# Design review: a minibinder against sigma-70

An arginine stands out at this site on the DNA-directed RNA polymerase sigma-70 factor from Rhodobacterales. It projects from a helix, beside a hydrophobic surface, and hydrogen-bonds to the backbone of the 63-residue starting minibinder where helix 3 ends. All structures and binding effects described here are computed, not measured.

Target sequence: MQSELVSLLPRLRRFAVSLTRNGPDADDLVQEACIKAMANAQDWDRSQTLDRWVFRILRNHWISELRKRQVRLGQGHVDVHETEELITTTTAEHDLAARQVMGRLAGLPPAFSSALLLVAVEGYSYKEAAEILGIPQGTVMSRISRARALLADQLSLVGGV

Starting binder: SDEELKKLKKKVFKAIESGELKNPKISKSLYKEVKEIKNKIDSPMAILMLIALYILMPIYAQQ

Each mutant is built on the best design so far and compared with it. Edits always refer to binder residues.

## I47V

With I47V, predicted binding is stronger, and the edit is carried forward. This helix 3 residue lies against target R14, I87 and V121 both before and after. Valine may fit more comfortably, being one carbon smaller, but the contacts do not explain the gain.

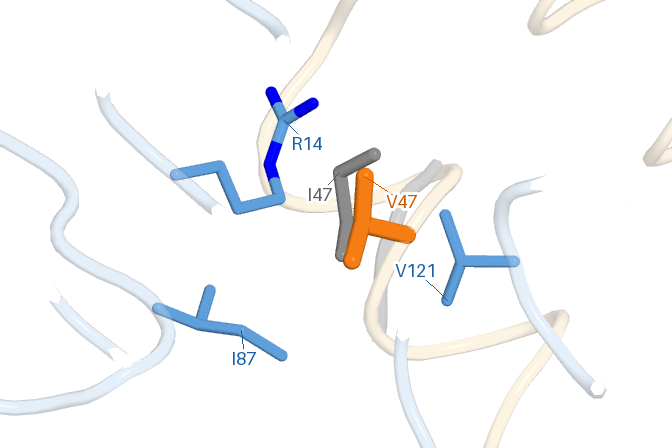
I47V, with the old side chain in gray, the new one in orange and target R14, I87 and V121 in blue. In every panel, a dashed line is a polar contact in that particular model; the discussion ignores those that don't recur across predictions.

## F13Y, K38F, M45Y and Q62P

This mutant ranks far worse. Phenylalanine at 38, in helix 2, removes a positive charge near target R11 and R14 but forfeits the salt bridge to E122. Binder Y13 trades target A97 for M102, Y45 hydrogen-bonds to target T90, and binder M57 loses its backbone bond to R148. The lost polar contacts may matter, though no edit is isolated.

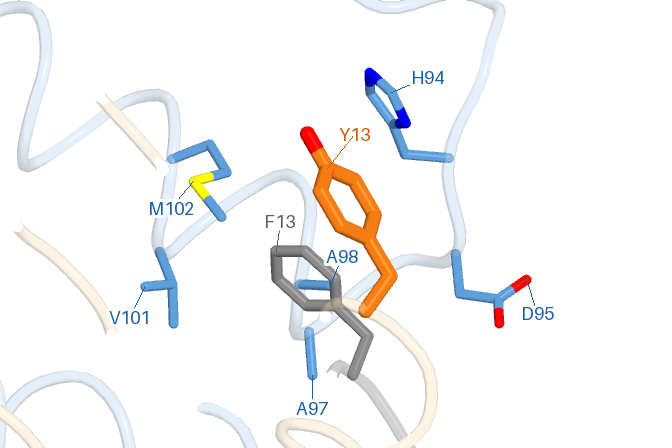
F13Y near target A97, A98 and M102.

## E17D, Y31M, K38L and L56F

Predicted binding is much weaker with these edits. Methionine cannot replace binder Y31's hydrogen bond to the target A120 backbone, and leucine at 38 cannot pair with target E122. The binder shifts, and its K9 and F13 lose their contacts, suggesting that polar links from helix 2 help set its orientation.

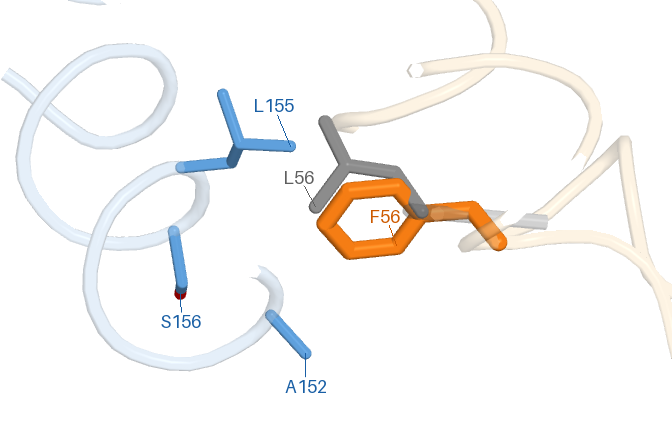
L56F beside target A152, L155 and S156.

## K35M

K35M ranks worse. The helix 2 lysine donates a hydrogen bond to the backbone of target V121, whereas methionine has no donor and only grazes that region. Losing the bond plausibly explains the cost, even though binder K38 picks up a similar one.

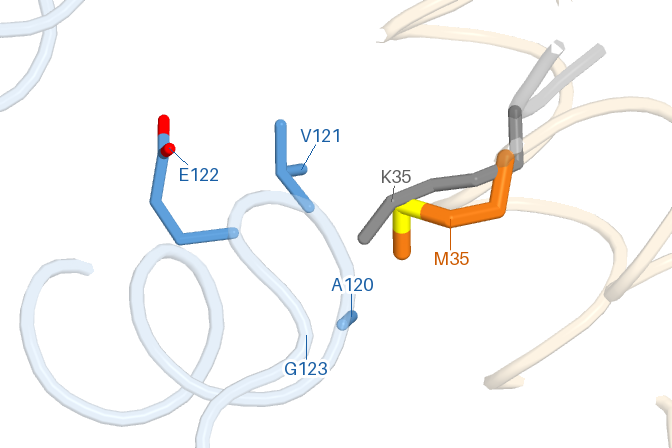
K35M next to target A120, V121, E122 and G123.

## K9M, E17M, I51V and L56F

The modelled interface deteriorates sharply in this mutant. The edits remove the lysine that pairs with target E93 and shorten binder I51, which rests against target L105, L116 and V121. The binder can no longer be placed reliably, so the cause remains open.

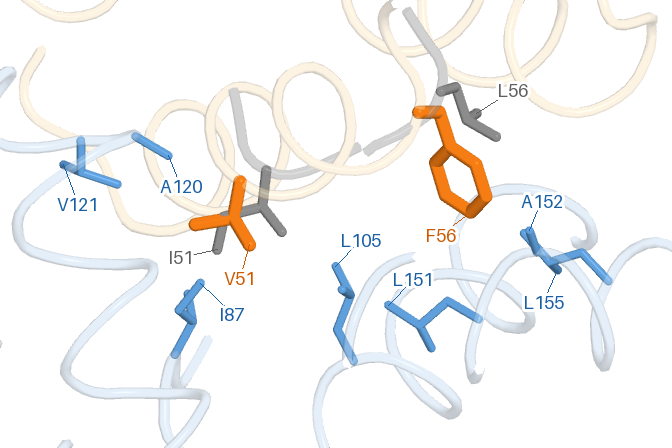
I51V and L56F with target L105, V121, A152 and L155.

## E17Q, D42W, L56I and I59D

Together these edits greatly reduce predicted binding. D42W removes the loop carboxylate that pairs with target R14, and I59D puts a charge where a hydrophobic side chain leans on target R148. Either could hurt, but the new binding geometry is too uncertain to interpret.

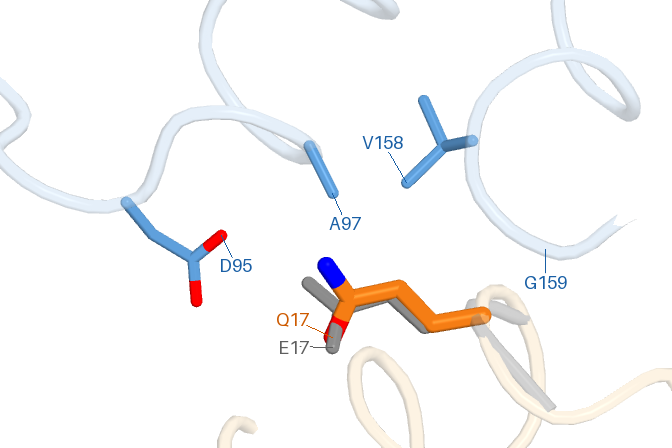
E17Q, laid onto the earlier design's pose, near target D95, A97, V158 and G159.

## E17K, K25E, K35Q and Y54L

This combination ranks far worse. Binder Y54, in helix 3, covers target V119 and A120, hydrogen-bonds to Y126 and links to R148 through its backbone. Leucine meets only target V121, and the binder moves. Since Q35 keeps its hydrogen bond and position 25 makes no lasting contact, Y54L is the leading suspect, though untested alone.

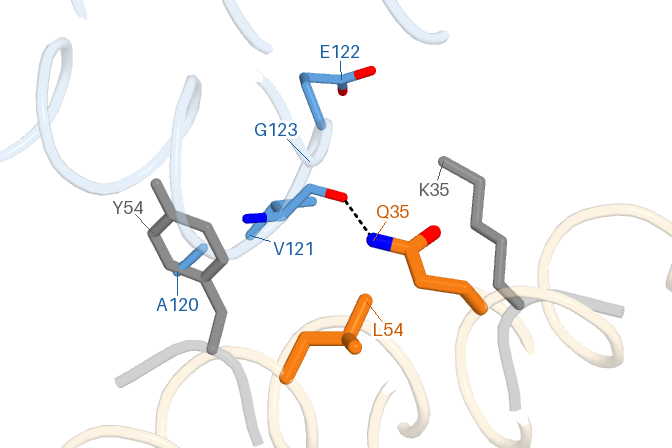
Y54L and K35Q near target A120 through G123, with the old binder laid onto the new pose.

## V47T

V47T makes predicted binding much weaker. Threonine has nearly valine's shape and touches the same target residues, R14, I87 and V121. The likely cost is chemical: a hydroxyl replaces a methyl in largely nonpolar surroundings and gains no hydrogen bond to the target.

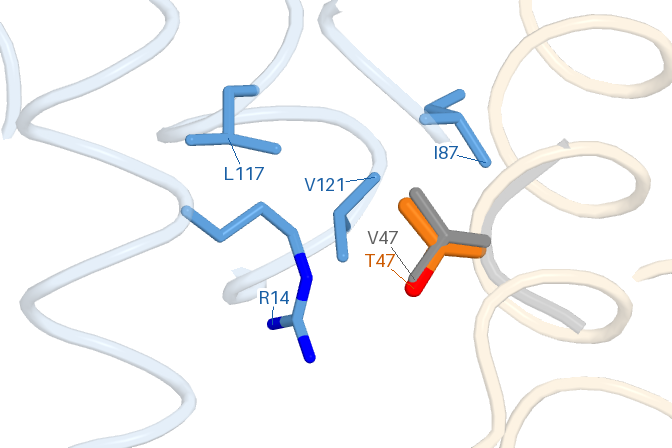
V47T among target R14, I87, L117 and V121.

## F13L

Predicted binding is reduced by F13L. In helix 1, the ring lies across target A97 and A98, while leucine meets A98 and M102. Binder K9 also loses its salt bridge and K35 its hydrogen bond, so the flat ring may help seat the binder.

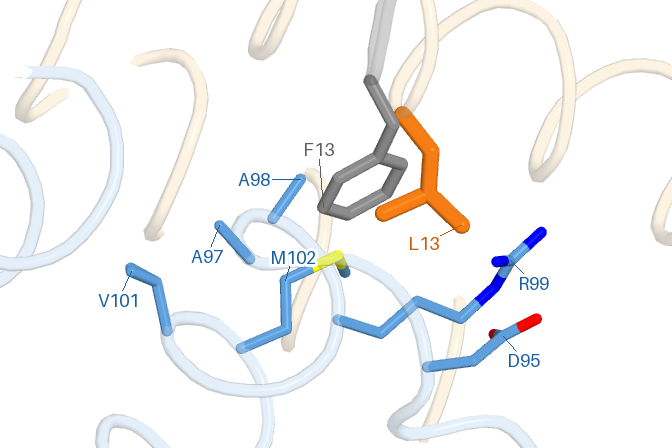
F13L beside target A97, A98 and M102.

## V34A, K35M, L48A and I59P

The modelled interface improves, and this mutant becomes the best design so far. In helix 3, A48 keeps target A98 and V101 but releases I87 and M102. Binder P59 stays against target R148, A34 has no stable contact, and M35 only brushes the surface. Binder F13 and I16 now reach target V158 and S156, and K9 switches its salt bridge from E93 to D95.

A smaller residue at 48 may let the binder settle differently, but no single edit can take the credit. K35M is carried forward with the rest despite ranking worse alone.

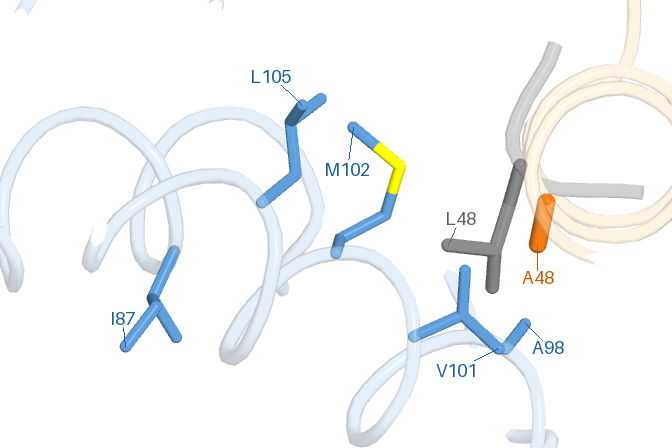
L48A facing target I87, A98, V101, M102 and L105.

## E36K

With E36K, the design ranks worse. Neither side chain at this helix 2 position holds a target contact, so there is no direct explanation. Binder F13 and I16 lose target V158 and S156, perhaps an indirect effect of reversing the charge.

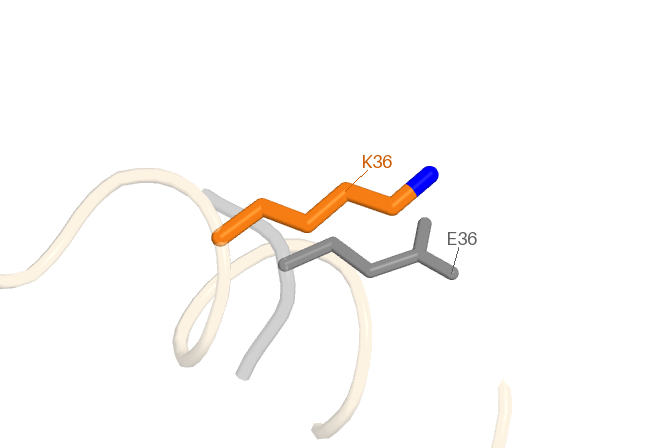
E36K, with no target residue close enough to be drawn.

## P44V, M45Y, A52F and P59Y

Predicted binding is weaker for this mutant. Position 44 leaves target E93, while Y45 keeps target D95 and A98. Binder F52 reaches target L157, and Y59 meets target Y126 in place of R148. Binder F13 and I16 lose their contacts, so the added bulk may disturb helix 1's fit.

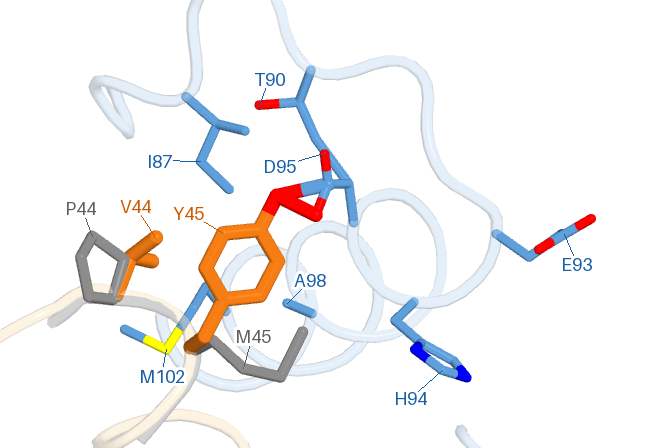
M45Y and P44V near target E93, D95, A98 and M102.

## I55T

I55T leaves predicted binding essentially unchanged and is not kept. Near the end of helix 3, threonine loses target L116 but retains R148, L151, A152 and L155. The hydrogen bond to R148 uses the binder's backbone and survives, which may explain the tolerance.

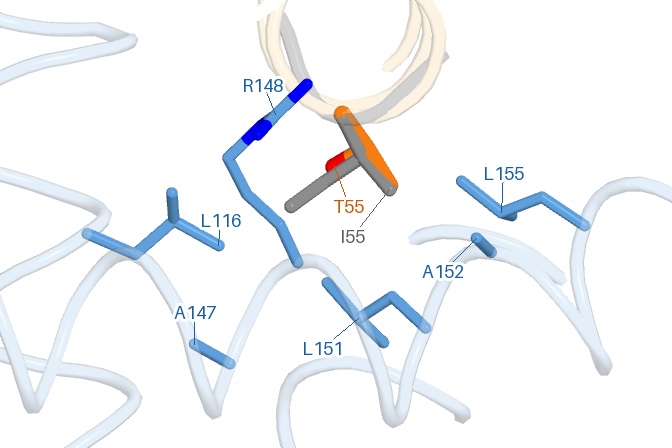
I55T among target L116, R148, L151, A152 and L155.

## Y31H, L50F, I55V and L56F

These edits rank far worse. Binder H31 loses the hydrogen bond to target A120, V55 and F56 cover less of the target helix bearing A152 and L155, and F50 stays on target V121. The binder is displaced, possibly because the larger rings fit poorly, but the effects cannot be separated.

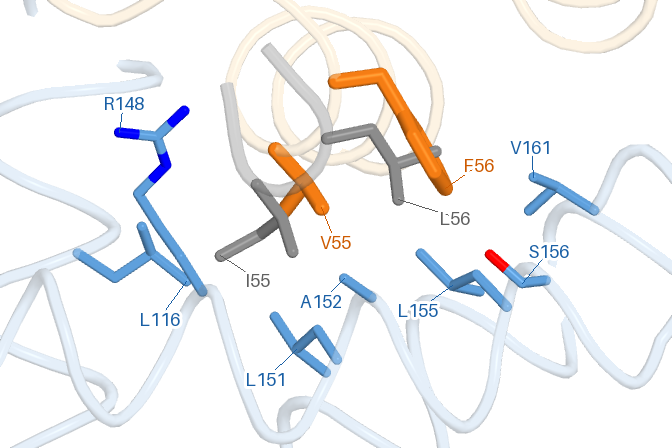
I55V and L56F beside target R148, L151, A152 and L155.

## K9H, F13Q, P44K and V47D

Predicted binding is greatly reduced in this mutant. Binder D47 gains a salt bridge to target R14 but loses M102. H9 gives up the salt bridge to target D95, and Q13 exchanges packing against target A97 and V158 for a bond to G159's backbone. As with V47T, polarity at 47 may be costly, though the other edits could contribute.

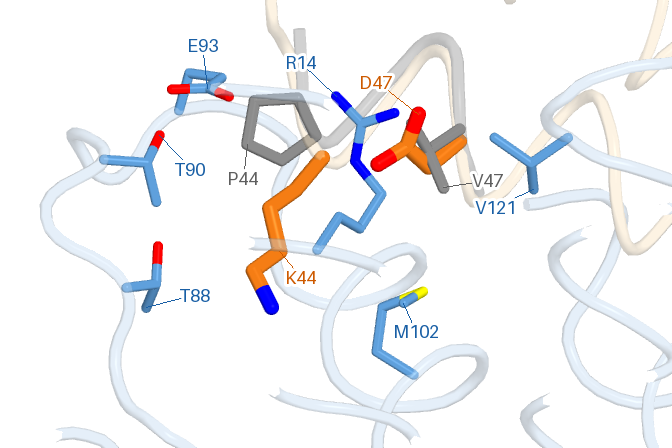
V47D and P44K near target R14, T88, M102 and V121.

## A52Q

A52Q ranks about the same and is not carried forward. The helix 3 alanine skims target V101 and L155, whereas glutamine hydrogen-bonds to the L155 backbone. Binder F13 and P44 change partners, which may offset any benefit.

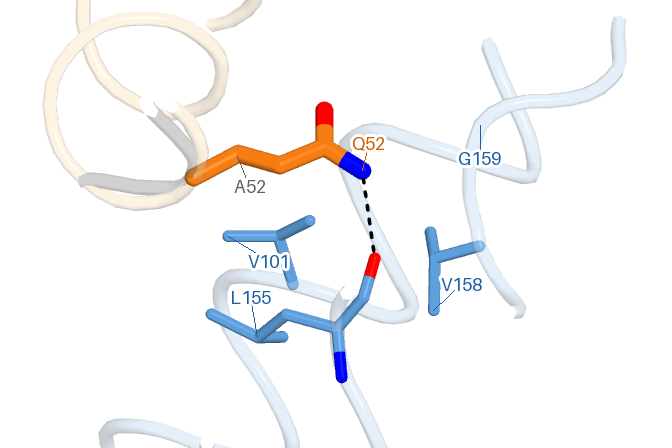
A52Q near target V101, L155, V158 and G159.

## The design with V34A, K35M, I47V, L48A and I59P

The best design overall carries these edits, ranks better than the start and has a confidently predicted interface.

Final binder: SDEELKKLKKKVFKAIESGELKNPKISKSLYKEAMEIKNKIDSPMAVAMLIALYILMPPYAQQ

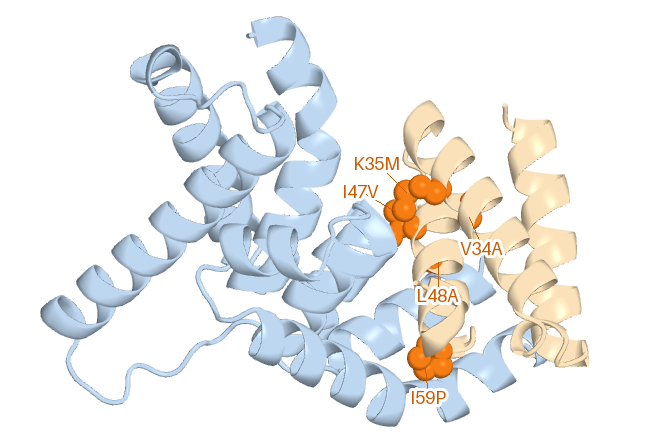
The final complex, with the target pale blue, the binder pale orange and side chains that differ from the start as orange spheres.

## What this target wants from a binder

The predictions favor a largely hydrophobic helix 3 laid across target A98, V101, M102 and V121. Binder position 47 gives the clearest lesson: valine ranks above isoleucine and far above threonine. A48, L50 and I51 complete this face, though alanine's benefit is seen only alongside other edits. Further along, binder Y54 combines aromatic packing with a hydrogen bond to target Y126, and the backbone at 54, 55 and 57 engages target R148. Threonine at 55 and glutamine at 52 are tolerated without gain.

Around this core, the predictions favor phenylalanine over leucine at binder 13, glutamate over lysine at 36 and, as a lone edit, lysine over methionine at 35. The best design also retains binder Y31's hydrogen bond to target A120, and salt bridges from binder K9, K38 and D42 to target D95, E122 and R14, respectively.

The predictions argue against a polar residue at 47. Less certainly, because the evidence comes from combined edits, they also disfavor replacing Y54, stripping the flanking polar contacts or adding large rings along helix 3.